Biochemist: What surface does the binder cover on this target, a bacterial DUF4250 domain-containing protein?

Structural biologist: A mostly helical face, together with loops near the N terminus and some strand residues. The structures and binding changes are all computed by a model that assesses each variant's interface, and none is measured.

Biochemist: Here is the target: MAFENLSKMDPYILLSMVNMKLRDFDDHDLDSFCATYEINREELEKKLKDAGFEYDPETNQFKYNSL

And the starting antibody Fv: VH: EVQLQESGPSLVKPSQTLSLTCSVTGDSITIDLWNWIRKFPGNKLEYMGYIADTGRTYYNPSLESRISITRDTSKNQYYLQLNSVTTEDTATYFCARQDLDDNYMYWGQGTTLTVSS VL: QAVVTQESALTTSPGETVTLTCRSSTGAVTDFYFANWVQEKPDHLFTGLIGGTSRRVPGVPARFSGSLIGDKAALTITGAQTEDEAIYFCALLYYSGFVFGGGTKLTVL

Modelled complex:
Amino acid sequence: MAFENLSKMDPYILLSMVNMKLRDFDDHDLDSFCATYEINREELEKKLKDAGFEYDPETNQFKYNSL
Amino acid sequence: EVQLQESGPSLVKPSQTLSLTCSVTGDSITIDLWNWIRKFPGNKLEYMGYIADTGRTYYNPSLESRISITRDTSKNQYYLQLNSVTTEDTATYFCARQDLDDNYMYWGQGTTLTVSS
Amino acid sequence: QAVVTQESALTTSPGETVTLTCRSSTGAVTDFYFANWVQEKPDHLFTGLIGGTSRRVPGVPARFSGSLIGDKAALTITGAQTEDEAIYFCALLYYSGFVFGGGTKLTVL
């Protein structure tokens, strides 16, 4: 399953999956998304942040964080 | 319009290193994921790995000991190296762009490489 | 390793609707498998059709659609045309990356 082991998932594939699902849920935020799919939000955000992406609540998307 | 073109030798001897180039036109390789995929005789496709916009790489675990994907952003090219090839590495090799926003896959034209003594 | 299974061959006629399926050995296919559909025509001409289960690649004819049907991913061609004769591969996303099915040879007679 795609979310069965977040620590092993490729972060760019994970980014694509999450951002696509967040776009599909026009009125859902990240908390709602994580609750729906039984994802630990903190673990997800850490995984993507380690790859350079942070959640932007204005766009409801993870965005590249220019460092 | 994005175009991808594979190039490299068509024949490599066993135990040598396979080296291929993907030349990209129409968009920068500093955006999205840039994959290598191969098709064996008999219609079996294998995902090999990618190099991302940041230069980070991912490799299929089955190949991790032998594969290297690199790039040259000034040439808008990325590269595949596969070490210690055998006849089982005979395949058609494709480069492919994977769009991060919508997960679209855009394929190159493919190049057939034979491993034979 | 997970196995992705497709029909080996299907035959249809021009104007008919045909559905190709894509099954995972690990269980029911959900949106999180990120199903991709790719068409292969002679001389290794690979064209991406569908990404993320149902998202049609720009420029792909509207007769191609992707969906989930029961426990499988599906590619439906509504009003098949003779030029749709091809091999169709699906790919499903696992933690180890995409795994491709064996391909379905579609014949249009």

Numbering is sequential along each chain. HC and LC mark the antibody's heavy and light chains, and the template is the best design so far. What does HC L33R/D102N do?

Structural biologist: These lie in CDR-H1 and CDR-H3, with no known partners because the starting antibody cannot be placed reliably on the target. Predicted binding is reduced. The variant's placement is also uncertain, so contacts offer no explanation.

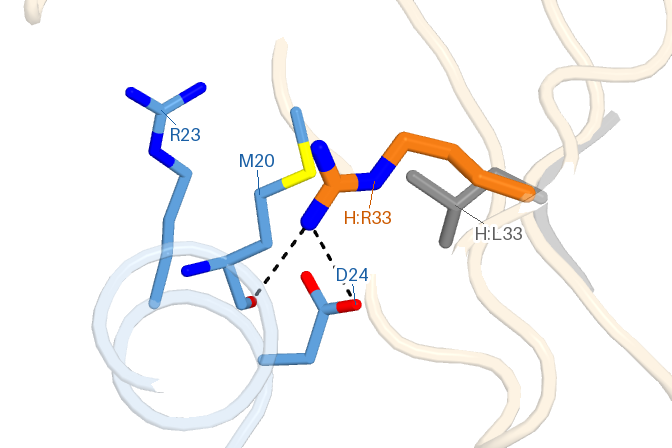
HC L33R near target M20, R23 and D24, with the old binder overlaid on the new pose; in close-ups, old side chains are gray, new ones orange and target residues blue. Dashes in these pictures mark polar contacts in a single prediction; the text counts only contacts that most of the models share.

Biochemist: What about LC F32S/F34Y, in CDR-L1?

Structural biologist: Neither phenylalanine has a dependable partner in the template. The variant is a poorer predicted binder. Its position remains unsettled, and the two substitutions' effects cannot be separated.

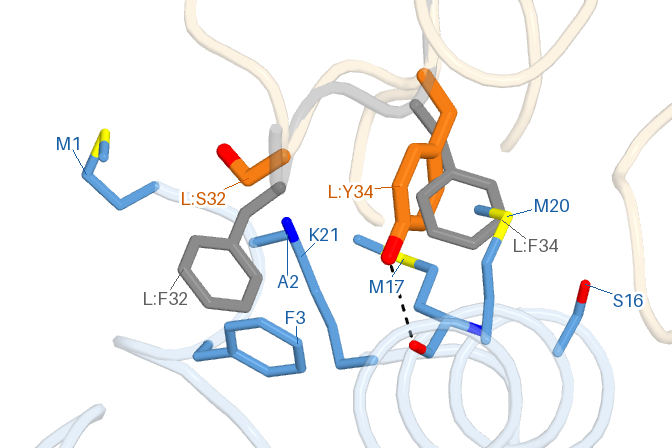
LC F32S/F34Y with target A2, F3, M17 and M20.

Biochemist: And reversing a CDR-H2 charge with HC D53K?

Structural biologist: The aspartate's contacts are likewise unknown. Predicted binding is essentially unchanged, and there is still no trustworthy arrangement to interpret.

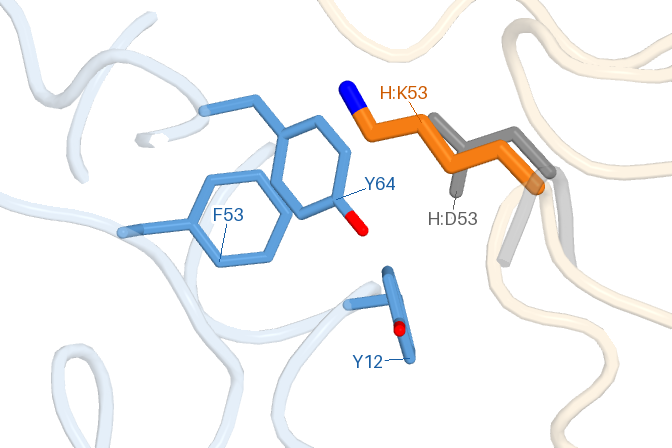
HC D53K with target Y12, F53 and Y64.

Biochemist: How does LC Y33K fare?

Structural biologist: This CDR-L1 tyrosine has no assignable partner either. Predicted affinity increases, and the variant becomes the template. The antibody now has a credible placement, with the lysine just brushing target E4. Attraction between opposite charges may help, though so light a contact hardly explains the whole change.

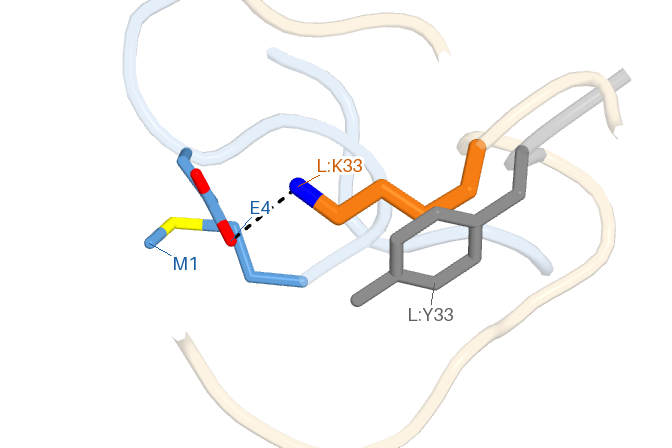
LC Y33K with target M1 and E4.

Biochemist: What happens with LC S96R, in CDR-L3?

Structural biologist: The serine makes no lasting contact with the target. Predicted affinity decreases. The complex becomes uncertain again, for no reason the contacts reveal.

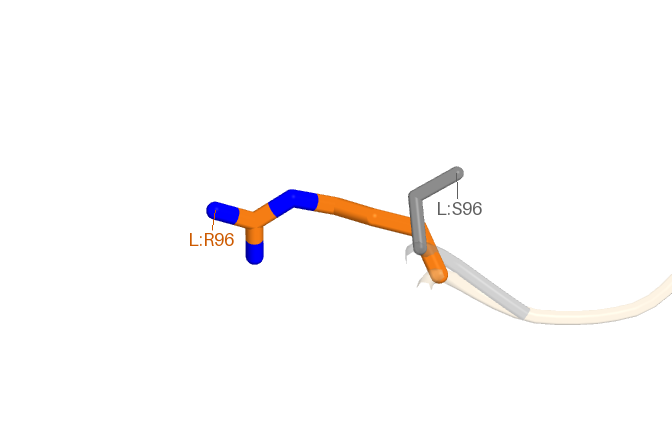
LC S96R, with no target residue near enough to draw.

Biochemist: And LC F98Y, in the same loop?

Structural biologist: The phenylalanine has no consistent target partner. Predicted binding stays about level. The tyrosine finds none either, which may be why its hydroxyl matters little. Elsewhere, HC D53 gains a hydrogen bond to target Y12 and HC N103 meets target M20, without evident benefit.

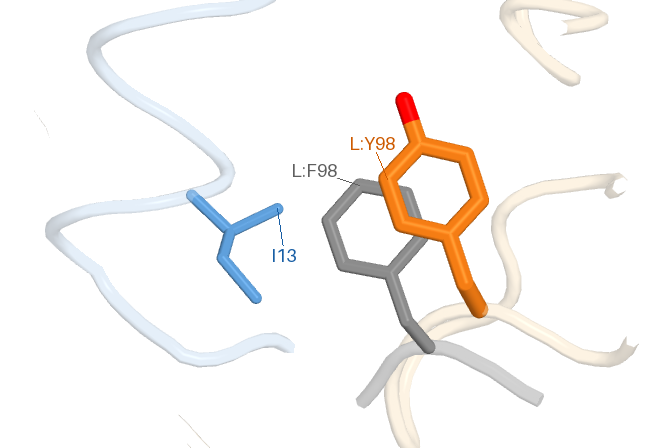
LC F98Y with target I13.

Biochemist: What does HC R56I do in CDR-H2?

Structural biologist: The arginine rests against target Y12. The variant is neither a better nor a poorer predicted binder. Isoleucine keeps that contact, suggesting that the positive charge is dispensable.

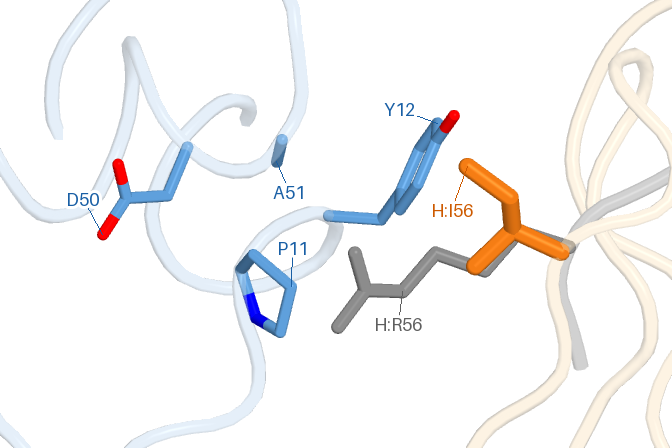
HC R56I with target P11 and Y12.

Biochemist: And HC R56H?

Structural biologist: It replaces the same arginine against target Y12. Predicted binding is improved, and the histidine is carried forward. It also lies against Y12, while HC I31 gains contact with target Y64, HC L33 with target I13 and HC L100 with Y12. HC Y50 loses target I13. Since isoleucine brings no gain, the compact, flat ring may suit the tyrosine and let neighboring loops settle.

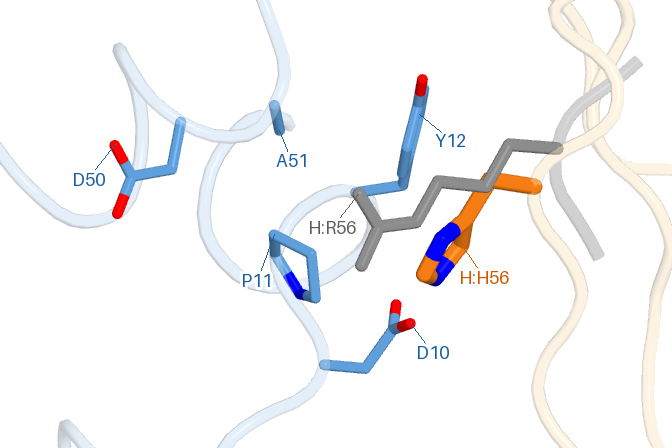
HC R56H with target D10, P11 and Y12.

Biochemist: What does LC S96R do on this template?

Structural biologist: The serine still has no stable partner. Predicted binding is effectively unchanged, so serine stays. The arginine does not engage the target either, and its charge presumably goes unused.

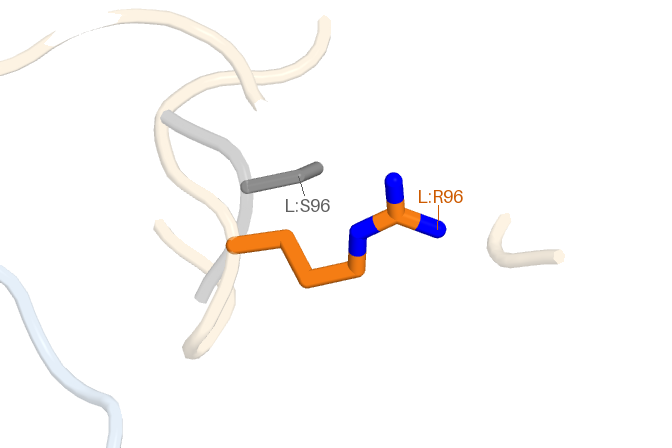
LC S96R, without any target residue in drawing range.

Biochemist: How about LC F32S alone?

Structural biologist: The phenylalanine nestles among target A2, F3, M17, K21 and Y37. With serine, predicted affinity decreases. It only grazes A2, M17 and K21, and HC L33 loses target I13. Serine is probably too small to fill this largely hydrophobic spot.

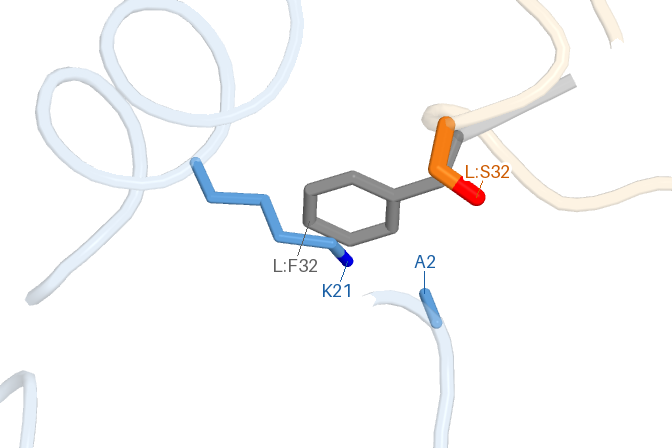
LC F32S with target A2 and K21, the old binder overlaid on the new pose.

Biochemist: And LC F32D?

Structural biologist: It removes the same ring, whose partners include the positively charged target K21. This is a poorer predicted binder. Aspartate only skims target M1, A2, M17 and K21, forming no salt bridge, and HC L100 no longer rests on target S16. A short, charged group seems a weak replacement for a broad nonpolar surface.

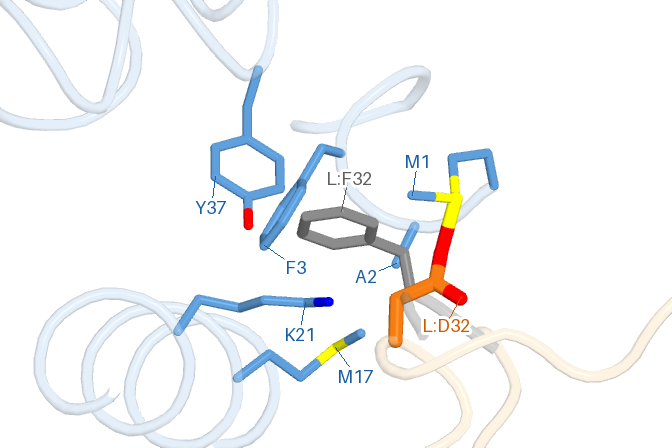
LC F32D with target A2, F3, M17, K21 and Y37.

Biochemist: What if it is paired, as LC F32D/R55Y?

Structural biologist: LC F32 has those same partners, while LC R55, in CDR-L2, lies against target M20 and near the like charge of target R23. Predicted binding is reduced. The tyrosine contacts M20 and R23 and hydrogen-bonds to target D24, but the aspartate keeps only target A2. HC H56 gains a hydrogen bond to target D10, while HC L33 loses target I13 and HC L100 loses its backbone hydrogen bond to target S16. The missing phenylalanine could account for the outcome, leaving the tyrosine's own effect unknown.

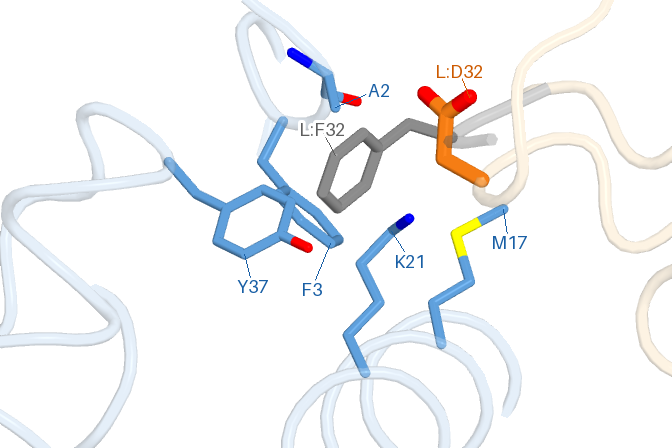
LC F32D, from the F32D/R55Y variant, with target A2, F3 and Y37.

Biochemist: And LC F32D/S96R?

Structural biologist: The phenylalanine sits in its hydrophobic cluster, and the serine has no regular contact. Predicted affinity decreases. Aspartate touches target A2 and F3 and hydrogen-bonds to the F3 backbone, while arginine stays unengaged. The HC contacts shift as in the previous variant. A hydrogen bond apparently cannot make up for the ring.

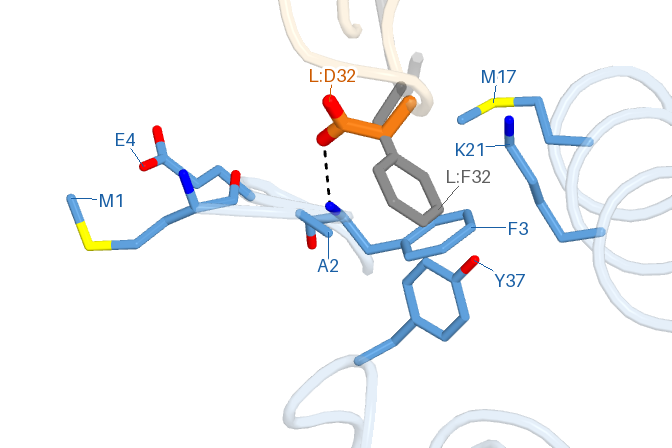
LC F32D, from the F32D/S96R variant, with target A2, F3 and E4.

Biochemist: What about a nonpolar replacement, LC F32I?

Structural biologist: The template's ring spans from target A2, F3 and Y37 to M17 and K21. The isoleucine variant is a poorer predicted binder. It keeps A2, F3 and Y37 but misses M17 and K21. Although HC H56 hydrogen-bonds to target D10, the contacts that HC I31, L33 and L100 gained with HC R56H disappear. Hydrophobicity alone seems insufficient, so the ring's size and shape probably matter.

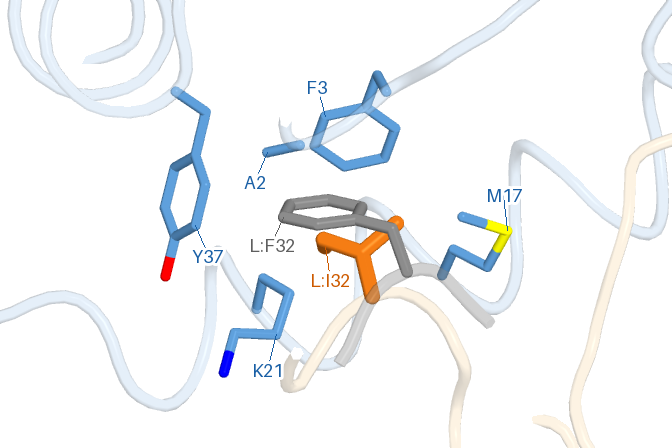
LC F32I with target A2, F3, M17, K21 and Y37.

Biochemist: What happens next door, with LC D31W?

Structural biologist: The aspartate lies against target K21 and forms a salt bridge with it. Predicted affinity increases, making this the template. Tryptophan covers target M17, M20 and K21. Burying the methionines and the lysine's hydrocarbon stem plausibly outweighs the salt bridge, even though HC L33, T54 and L100 lose nonpolar contacts with target I13, Y12 and S16, respectively.

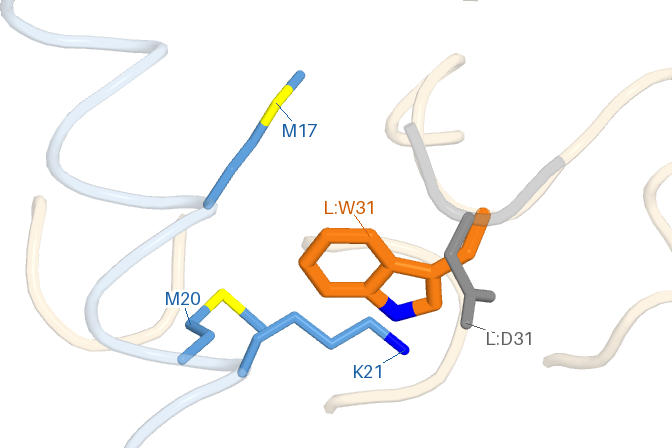
LC D31W with target M17, M20 and K21.

Biochemist: And LC L93I/S96R, both in CDR-L3?

Structural biologist: The leucine touches target I13 and M17, and the serine still lacks a partner. This is a better predicted binder, and both substitutions are kept. Isoleucine retains only I13, while arginine now lies against target D10 in a salt bridge. LC Y95 gains a backbone-to-backbone hydrogen bond with D10, and HC T54 and L100 recover their contacts. Arginine gives no benefit in earlier variants, so isoleucine or the template's tryptophan may help position the loop. Neither substitution can take sole credit.

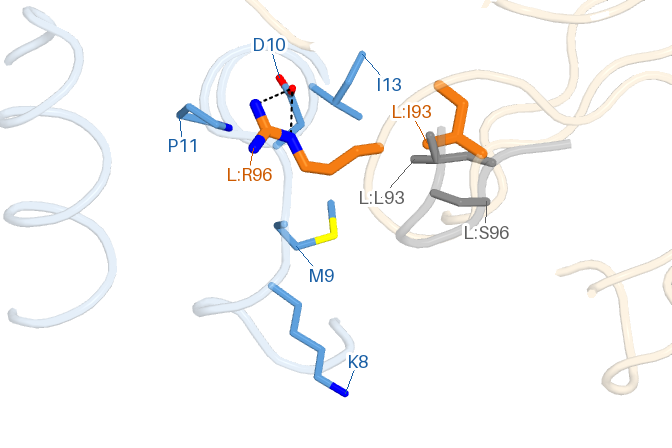
LC L93I/S96R with target D10 and I13, the old binder overlaid on the new pose.

Biochemist: How does LC R55K compare?

Structural biologist: The arginine still rests on target M20, close to target R23. Predicted binding is about unchanged, so arginine remains. Lysine keeps the M20 contact and adds a salt bridge to target D24, but it too puts a positive charge near R23. The added bridge may be too exposed to contribute much.

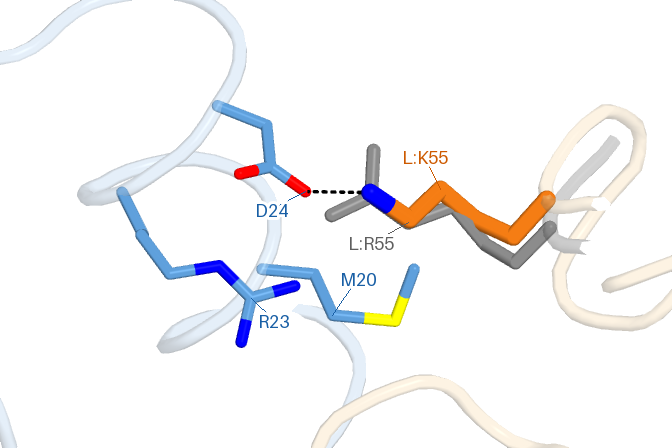
LC R55K with target M20, R23 and D24.

Biochemist: What about LC W31D/K33Y, restoring two starting residues?

Structural biologist: The tryptophan covers target M17, M20 and K21, and the lysine now forms a salt bridge with target E4. Predicted binding is reduced. Aspartate regains its bridge to K21, but tyrosine finds no steady partner. LC F32 picks up K21, and LC F34 loses target I13. Giving up both the methionine cover and the E4 pairing is the likely cost, consistent with each forward substitution helping separately.

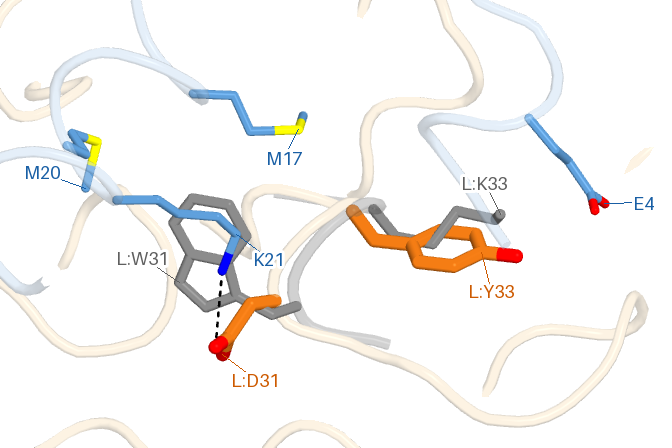
LC W31D/K33Y with target E4, M17, M20 and K21.

Biochemist: Which design is best overall?

Structural biologist: The one carrying HC R56H and LC D31W/Y33K/L93I/S96R. It is a far better predicted binder than the start, with a confidently modelled interface.

Its sequence is: VH: EVQLQESGPSLVKPSQTLSLTCSVTGDSITIDLWNWIRKFPGNKLEYMGYIADTGHTYYNPSLESRISITRDTSKNQYYLQLNSVTTEDTATYFCARQDLDDNYMYWGQGTTLTVSS VL: QAVVTQESALTTSPGETVTLTCRSSTGAVTWFKFANWVQEKPDHLFTGLIGGTSRRVPGVPARFSGSLIGDKAALTITGAQTEDEAIYFCALIYYRGFVFGGGTKLTVL

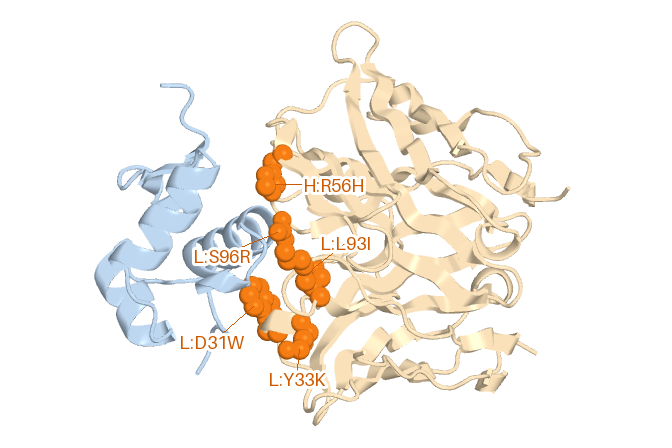
The whole final complex, with the target pale blue, the binder pale orange and side chains that differ from the start as orange spheres.

Biochemist: So what does this target want from a binder?

Structural biologist: The predictions favor aromatic cover for its hydrophobic patches. That means tryptophan at LC 31 over target M17, M20 and K21, and phenylalanine at LC 32 against target A2, F3 and Y37. Histidine is preferred at HC 56 beside target Y12, which HC L33, Y50, A52, T54 and L100 also surround.

They favor positive side chains that reach the acidic residues: lysine at LC 33 for target E4, and arginine at LC 96 for target D10, the latter helping only in a variant that also has LC W31 and I93. LC F34 over the helical face, LC Y95 along target E4 and K8 to D10, and the salt bridge from HC D102 to target R23 also carry the modelled interface, though no variant tests them singly.

The predictions argue against small, charged or branched replacements for LC F32, against returning to aspartate and tyrosine at LC 31 and 33, and against assuming that an extra hydrogen bond or salt bridge will repay lost nonpolar contact.